Substitutions in a minibinder against shikimate kinase

The target is shikimate kinase from Chloroflexota.

Target sequence: MEKPVTHVPYHNLILTGYMGLGRTAVGRIIAARLGVECLDLDTEIQLREKISPEEVRKVYGEGRLRGLEDELCREFSLRRSTVIIVGGQTLLETGNRERLLNSGFLLVLTCALNEILRRLHASQGARFHDPKARAAVLYQVRRERQIHQLPDLSTLDTTQLSVEEVAAASIQFWYDRETVNWKLDNIPSEG

Starting minibinder: MAKARLEADVKMPDGSTSRLSAYPLKTTETGKVFFAGKDIKTGKTHIFNAEKNPKLLKRFEKEVK

A model of the two together, with the target as the first chain:
Amino acid sequence: MEKPVTHVPYHNLILTGYMGLGRTAVGRIIAARLGVECLDLDTEIQLREKISPEEVRKVYGEGRLRGLEDELCREFSLRRSTVIIVGGQTLLETGNRERLLNSGFLLVLTCALNEILRRLHASQGARFHDPKARAAVLYQVRRERQIHQLPDLSTLDTTQLSVEEVAAASIQFWYDRETVNWKLDNIPSEG
Amino acid sequence: MAKARLEADVKMPDGSTSRLSAYPLKTTETGKVFFAGKDIKTGKTHIFNAEKNPKLLKRFEKEVK
Repeated sequence: MEKPVTHVPYHNLILTGYMGLGRTAVGRIIAARLGVECLDLDTEIQLREKISPEEVRKVYGEGRLRGLEDELCREFSLRRSTVIIVGGQTLLETGNRERLLNSGFLLVLTCALNEILRRLHASQGARFHDPKARAAVLYQVRRERQIHQLPDLSTLDTTQLSVEEVAAASIQFWYDRETVNWKLDNIPSEG
Repeated sequence: MAKARLEADVKMPDGSTSRLSAYPLKTTETGKVFFAGKDIKTGKTHIFNAEKNPKLLKRFEKEVK
């Protein structure tokens, strides 16, 4: 068996979760620091369809969106040494999740709700005080947090961390996982 | 892994408390210390800022050489 690349992990890093703002920025920083690619599923949908995933759902329906997600998860799962950003709802579908997890390591970015609201308030200003807009954000947070019920998760608490600090911790997680995976020699599971 | 580990109760993202076998993962350039902790019962890994468990950080500083 050939050794993995000495300064870049071989398997993918799959980032998901909800931290308000900055998830894509975190992935791009990681990729830039290691000289690897960063692929964002929602961005790829918009590139191919010319409209956002939300508009795909509105115009063409949930089934069309789920089909695009399935197609892209199949494509992304063939990559190696790549940062993959994917939403929690995509990973709730077992097929998508299993394909991506066969390609790499999942890291769930978490954040305290009050910090999410603080980050969104800072970026959106006075419009965030609208009760309707605020309720929509809370609903989205609850939807994205459904993945916390999945087994065998690795989580990173991003509360009060900068995107640079989150990226640094994520890189260390990625190397630690790759090192452990490389050194495991079919050690039997202990009950 | 050869790193020293300490068991501690840590509050999880869902509000529950889990018993983790934790070790320092990284210290950032700003001086923040991240711990990685493996849940003893489930095997799940949780990475968190040491500020969230200052007792654990203090214990670790005393017991690690």

Every structure and binding outcome described here comes from prediction, and none has been measured.

1. The first candidate carries Lys26Trp, in the binder's second strand. The starting design, which serves as the template until a candidate betters it, cannot be placed reliably on the target, so Lys26 has no assignable partners. The predicted effect is negative. The tryptophan version has no dependable placement either, leaving no contacts to explain the result.

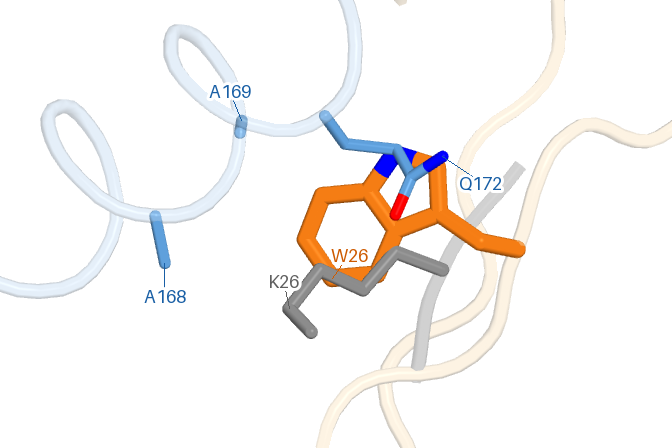
Lys26Trp, with the old side chain in gray, the new one in orange, and target residues Ala168, Ala169 and Gln172 in blue. In every panel, a dashed line is a polar contact in that particular model; the text goes by what most predictions agree on, which may be fewer bonds.

2. Tyr23Asn in the second strand is paired with Lys52Ser in a loop, and neither original residue has defined contacts. Predicted binding stays about the same, so the template is retained. Ser52 forms a hydrogen bond to target Gln160, while Asn23 finds no lasting partner. A plausible hydrogen bond evidently does not guarantee a gain.

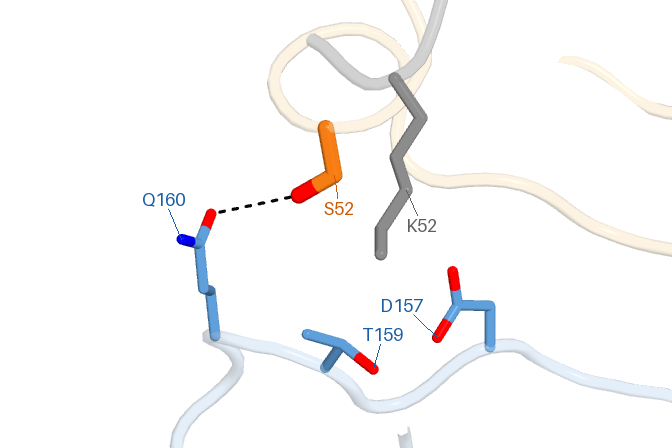
Lys52Ser beside target residues Asp157, Thr159 and Gln160.

3. This candidate combines Leu25Ile in the second strand with Ala50Ser in a loop, again at positions without known partners. It is predicted to bind worse. One substitution moves a side-chain branch closer to the backbone and the other adds a hydroxyl, but the complex remains uncertain and neither can be singled out.

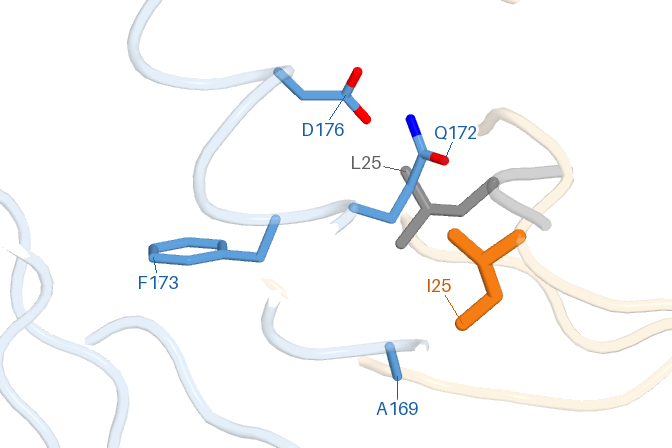
Leu25Ile with target residues Ala169, Gln172, Phe173 and Asp176.

4. Phe34Lys replaces an aromatic ring in the third strand, whose contacts are undefined, with a flexible, charged side chain. The substitution is expected to hurt. No reliable arrangement emerges, so the loss of a hydrophobic surface is only a possible cause.

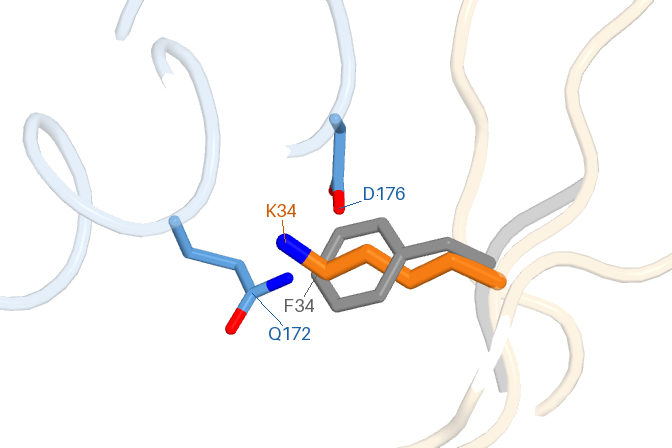
Phe34Lys near target Gln172 and Asp176, with the old binder laid onto the new pose.

5. Ile47Glu puts a carboxylate in the fourth strand, where the isoleucine has no established partner. The prediction is for weaker binding. The binder's position is still unresolved, although glutamate is generally less suited than isoleucine to both strands and nonpolar surroundings.

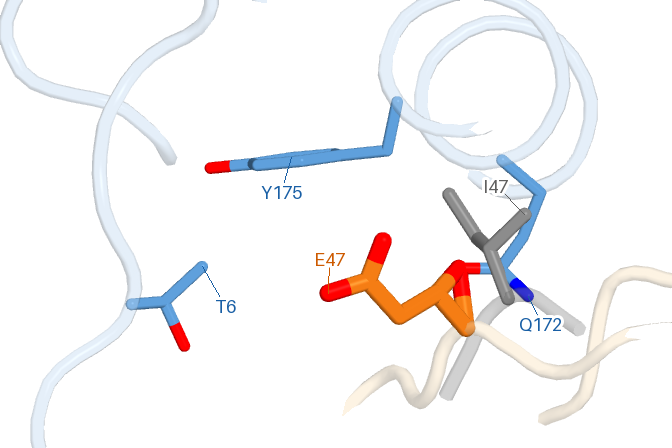
Ile47Glu near target Thr6, Gln172 and Tyr175, with the old binder superposed on the new pose.

6. Ile47Pro and Lys52Leu alter the fourth strand and the loop after it, both still unplaced on the target. Together they have a negative predicted effect, and the starting design remains the template. There are no trustworthy contacts to interpret. Proline lacks the backbone NH used in strand pairing, which may matter, but its effect cannot be separated from that of the leucine.

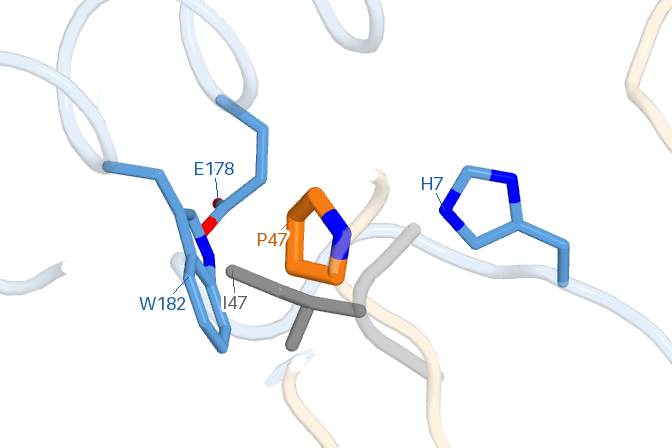
Ile47Pro near target His7, Glu178 and Trp182, with the old binder laid onto the new pose.

7. Leu25Tyr exchanges a second-strand leucine with no assignable contacts for an aromatic ring bearing a hydroxyl. The modelled interface improves greatly, and this candidate becomes the template. The binder now has a defined placement, with Tyr25 lying against target Gln172 and Asp176 and forming hydrogen bonds to Asp176 and the backbone of Phe173. Tyrosine probably suits this partly polar helix because it offers both a broad face and a hydrogen-bonding tip, a combination that leucine and isoleucine lack.

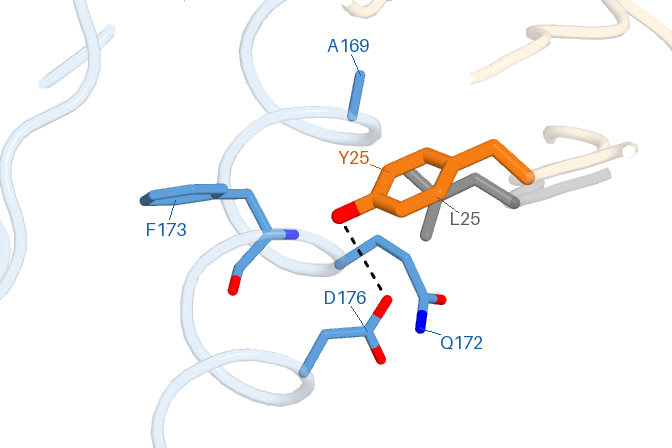
Leu25Tyr with target residues Ala169, Gln172, Phe173 and Asp176.

8. Tyr23Phe comes with Lys44His, in the fourth strand. Tyr23 makes no consistent contact, whereas Lys44 touches target Leu153 and hydrogen-bonds to the backbone of His148 and Leu150. The pair is expected to help, and both substitutions enter the template. His44 keeps the bond to Leu150 and nestles among target His148, Pro151, Asp152 and Leu153. Binder Thr42 gains a backbone hydrogen bond with target Asp152, and binder His46 settles against target Thr155. Phe23 remains unengaged, which hints at a better fit for the compact histidine ring, though this candidate does not separate the substitutions.

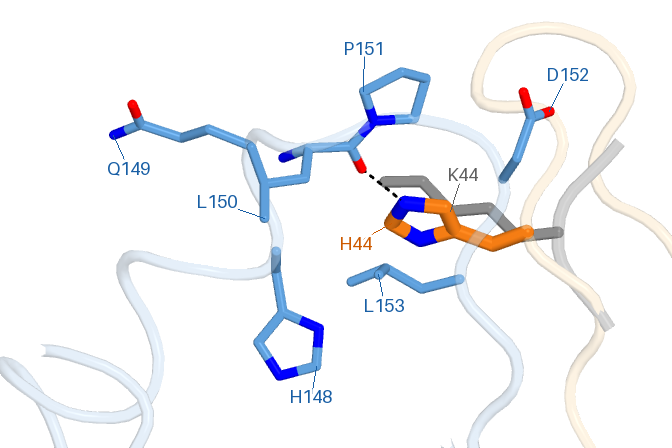
Lys44His beside the target stretch from His148 to Leu153.

9. Ile47Arg changes a residue that now pairs its backbone with target Thr155 and Asp157 and rests its side chain on Leu156 and Phe173. The modelled interface deteriorates sharply. With arginine, the binder can no longer be positioned reliably, most likely because a long, charged side chain is a poor match for this hydrophobic patch.

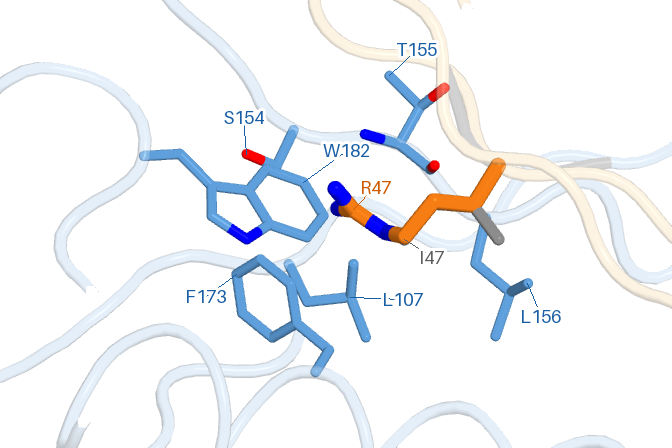
Ile47Arg laid onto the earlier design's pose, among target Leu107, Thr155, Leu156, Phe173 and Trp182.

10. Next door, His46Tyr replaces a residue that both touches target Thr155 and hydrogen-bonds to it. This candidate is predicted to bind far worse. Tyr46 still meets Thr155, but the hydrogen bond is gone. The likely lesson is geometric: a histidine ring nitrogen can reach the threonine, whereas the tyrosine hydroxyl lies too far out.

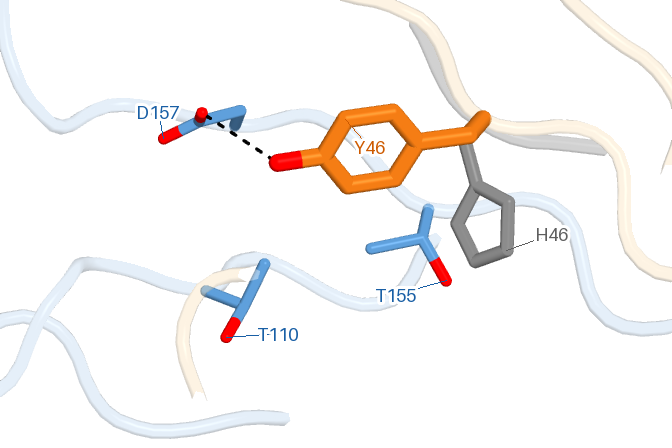
His46Tyr with target residues Thr110, Thr155 and Asp157.

11. Lys32Arg alters a third-strand residue that lies along target Leu161 and Glu165 and forms a salt bridge with the latter. The predicted effect is neutral, and the template keeps its lysine. Arg32 preserves the salt bridge and the contact with Leu161, suggesting that either long, positive side chain can do much the same job.

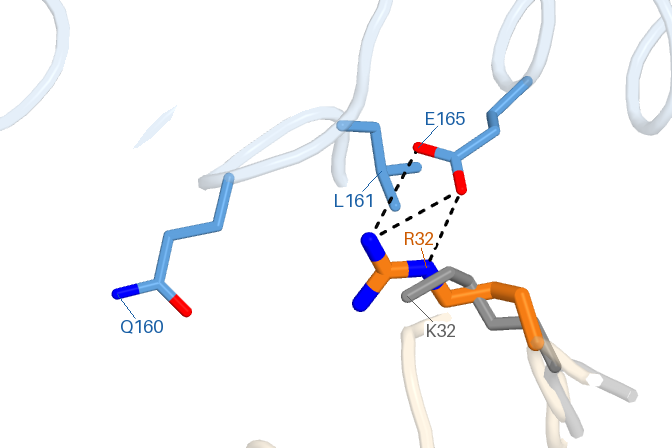
Lys32Arg with target residues Gln160, Leu161 and Glu165.

12. Lys52Tyr introduces a ring at the loop position where lysine leans on target Thr159. The substitution is expected to hurt. Tyr52 instead touches target Gln160 and hydrogen-bonds to it, while binder His46 loses its packing against target Thr155. The new contact may come at the expense of the fourth strand's fit. As with serine here, reaching Gln160 brings no overall gain.

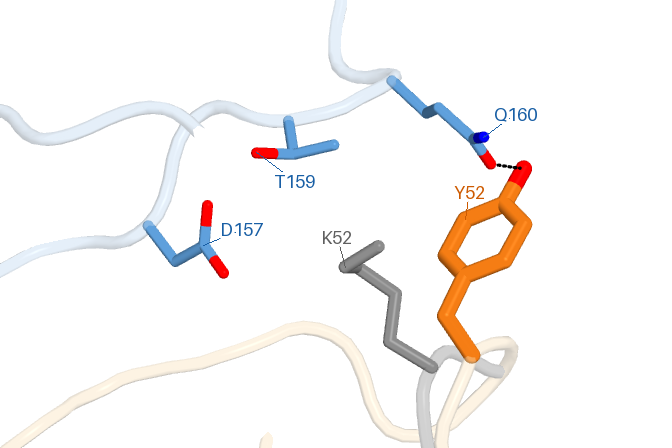
Lys52Tyr beside target residues Asp157, Thr159 and Gln160.

13. Lys26Leu removes the charge from a second-strand residue that contacts target Gln172 and donates a hydrogen bond to it. The candidate is predicted to bind better and becomes the template. Leu26 gives up that bond but stays against Gln172 and also reaches target Ala169. Elsewhere, binder Thr42 loses its backbone bond with target Asp152, and binder His44 loses touch with target His148. Covering the small, nonpolar alanine with a medium-sized aliphatic group probably outweighs these losses. Bulkier tryptophan was unfavorable here, though on a template without a defined placement.

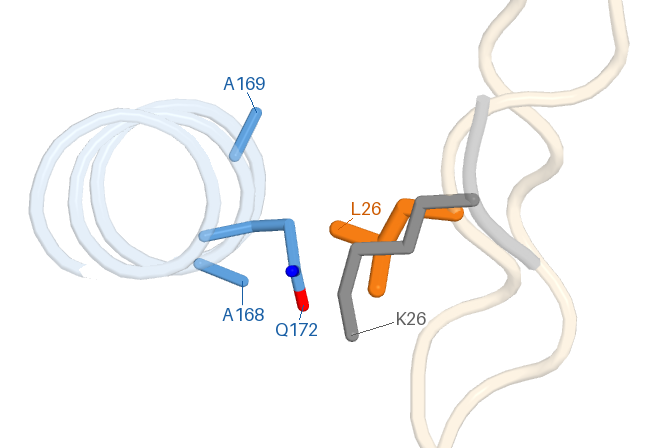
Lys26Leu with target residues Ala168, Ala169 and Gln172.

14. His44Lys restores the original residue where histidine touches target Asp152 and Leu153 and hydrogen-bonds to the backbone of Leu150. The predicted effect is strongly negative. Lys44 bonds to the backbone of target His148 and Leu150 but does not reproduce the ring's packing. Binder Thr45 picks up target Ser154, while binder His46 no longer sits snugly against target Thr155. This isolated reversal supports the value of His44, apparently for its close fit and for helping to seat the neighboring residues.

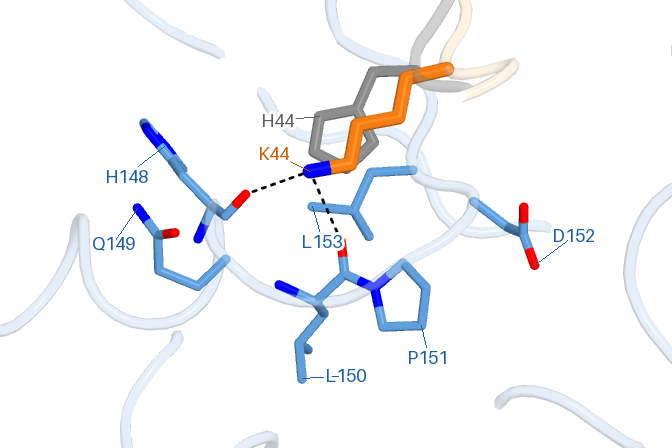
His44Lys beside the target stretch from His148 to Leu153.

15. Asn49Ser shortens a fourth-strand side chain that rests against target Leu161. Expected binding is essentially unchanged, and the substitution is not carried forward. Ser49 only grazes the leucine, so this contact seems to contribute little.

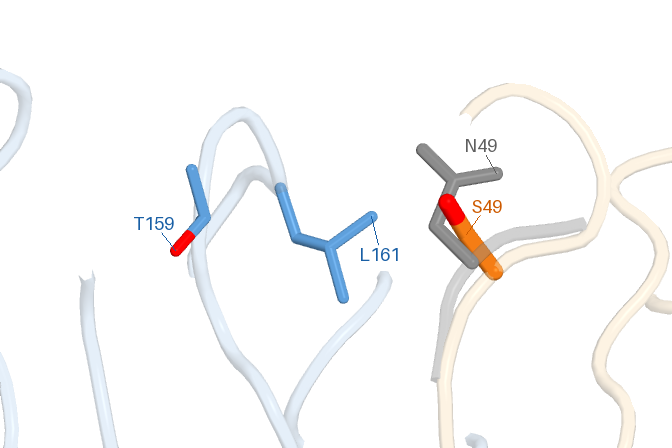
Asn49Ser with target residues Thr159 and Leu161.

16. Pro24Lys in the second strand is combined with Lys32Met. Pro24 has no persistent partner, while Lys32 lies against target Leu161 and Glu165. The predicted outcome is about level with the template, which stays in place. The binder shifts on the target: Lys24 forms a salt bridge with Asp176, and Met32 touches Glu165. Binder Leu26, Thr28 and His44 gain contacts with target Asp176, Ala168 and His148, respectively, but Tyr25 loses its packing against target Gln172 and Asp176 and its hydrogen bond to the latter. The gains and losses appear to cancel.

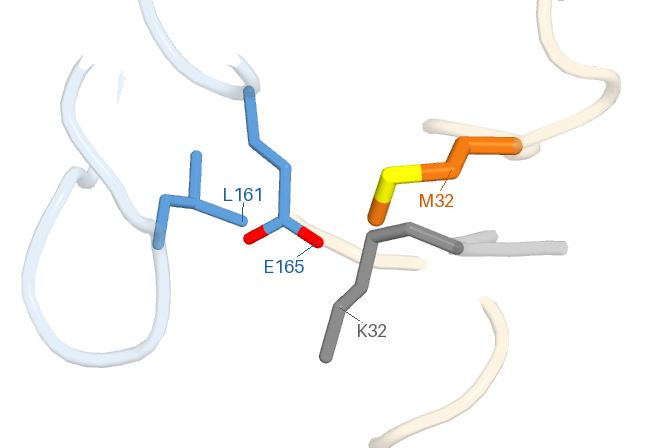
Lys32Met with target residues Leu161 and Glu165.

17. Ile47Leu swaps one isomer for another at the residue that pairs with the backbone of target Thr155 and Asp157 and covers Leu156 and Phe173. The modelled interface deteriorates, and isoleucine is kept. Leu47 retains all these interactions, and binder Thr42 and His44 even recover their links to target Asp152 and His148. The contacts do not explain the result, although isoleucine's stronger preference for strands may play a part.

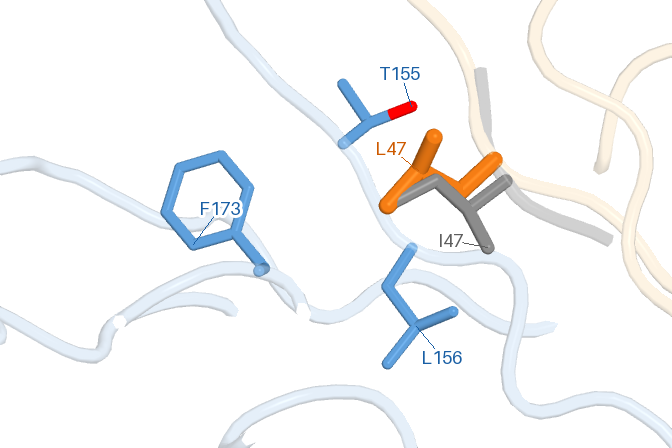
Ile47Leu with target residues Thr155, Leu156 and Phe173.

The best design overall carries Tyr23Phe, Leu25Tyr, Lys26Leu and Lys44His. It is predicted to bind far better than the starting design, and its interface is modelled with confidence.

Final sequence: MAKARLEADVKMPDGSTSRLSAFPYLTTETGKVFFAGKDIKTGHTHIFNAEKNPKLLKRFEKEVK

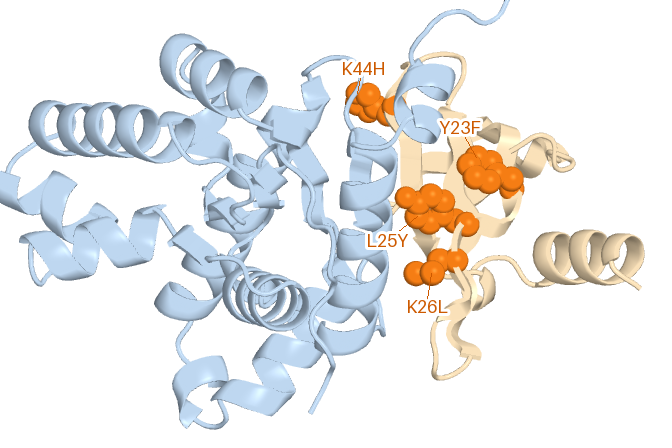
The whole final complex, with the target in pale blue, the binder in pale orange, and the side chains that differ from the start as orange spheres.

For this target, the predictions favor a binder strand that pairs with the backbone of target Leu153, Thr155 and Asp157, as Thr45 and Ile47 do. The side chains along that strand matter as well. Isoleucine is preferred at binder position 47, over target Leu156 and Phe173. Histidine is preferred at 44, where it fits against target Asp152 and Leu153, and at 46, where it hydrogen-bonds to target Thr155.

Against the target helix from Glu165 to Asp176, the predictions favor tyrosine at binder position 25, for packing combined with hydrogen bonds, and a medium-sized nonpolar residue such as leucine at 26. Binder Phe34 adds an aromatic surface against target Leu156, Leu161, Glu165 and Ala169. In the binder's loops, Lys52 forms a salt bridge with target Asp157 in the final model, and the untested Pro13 meets target Thr110, Cys111 and Asp157. Binder positions 23, 32 and 49 appear more tolerant.

The predictions argue against charge at binder position 47, and even against leucine there. They also disfavor lysine at 44, tyrosine at 46 or 52 and, judged on the starting design alone, lysine at 34 and tryptophan at 26. A new polar contact is unlikely to help if it displaces Tyr25 or loosens the fourth strand.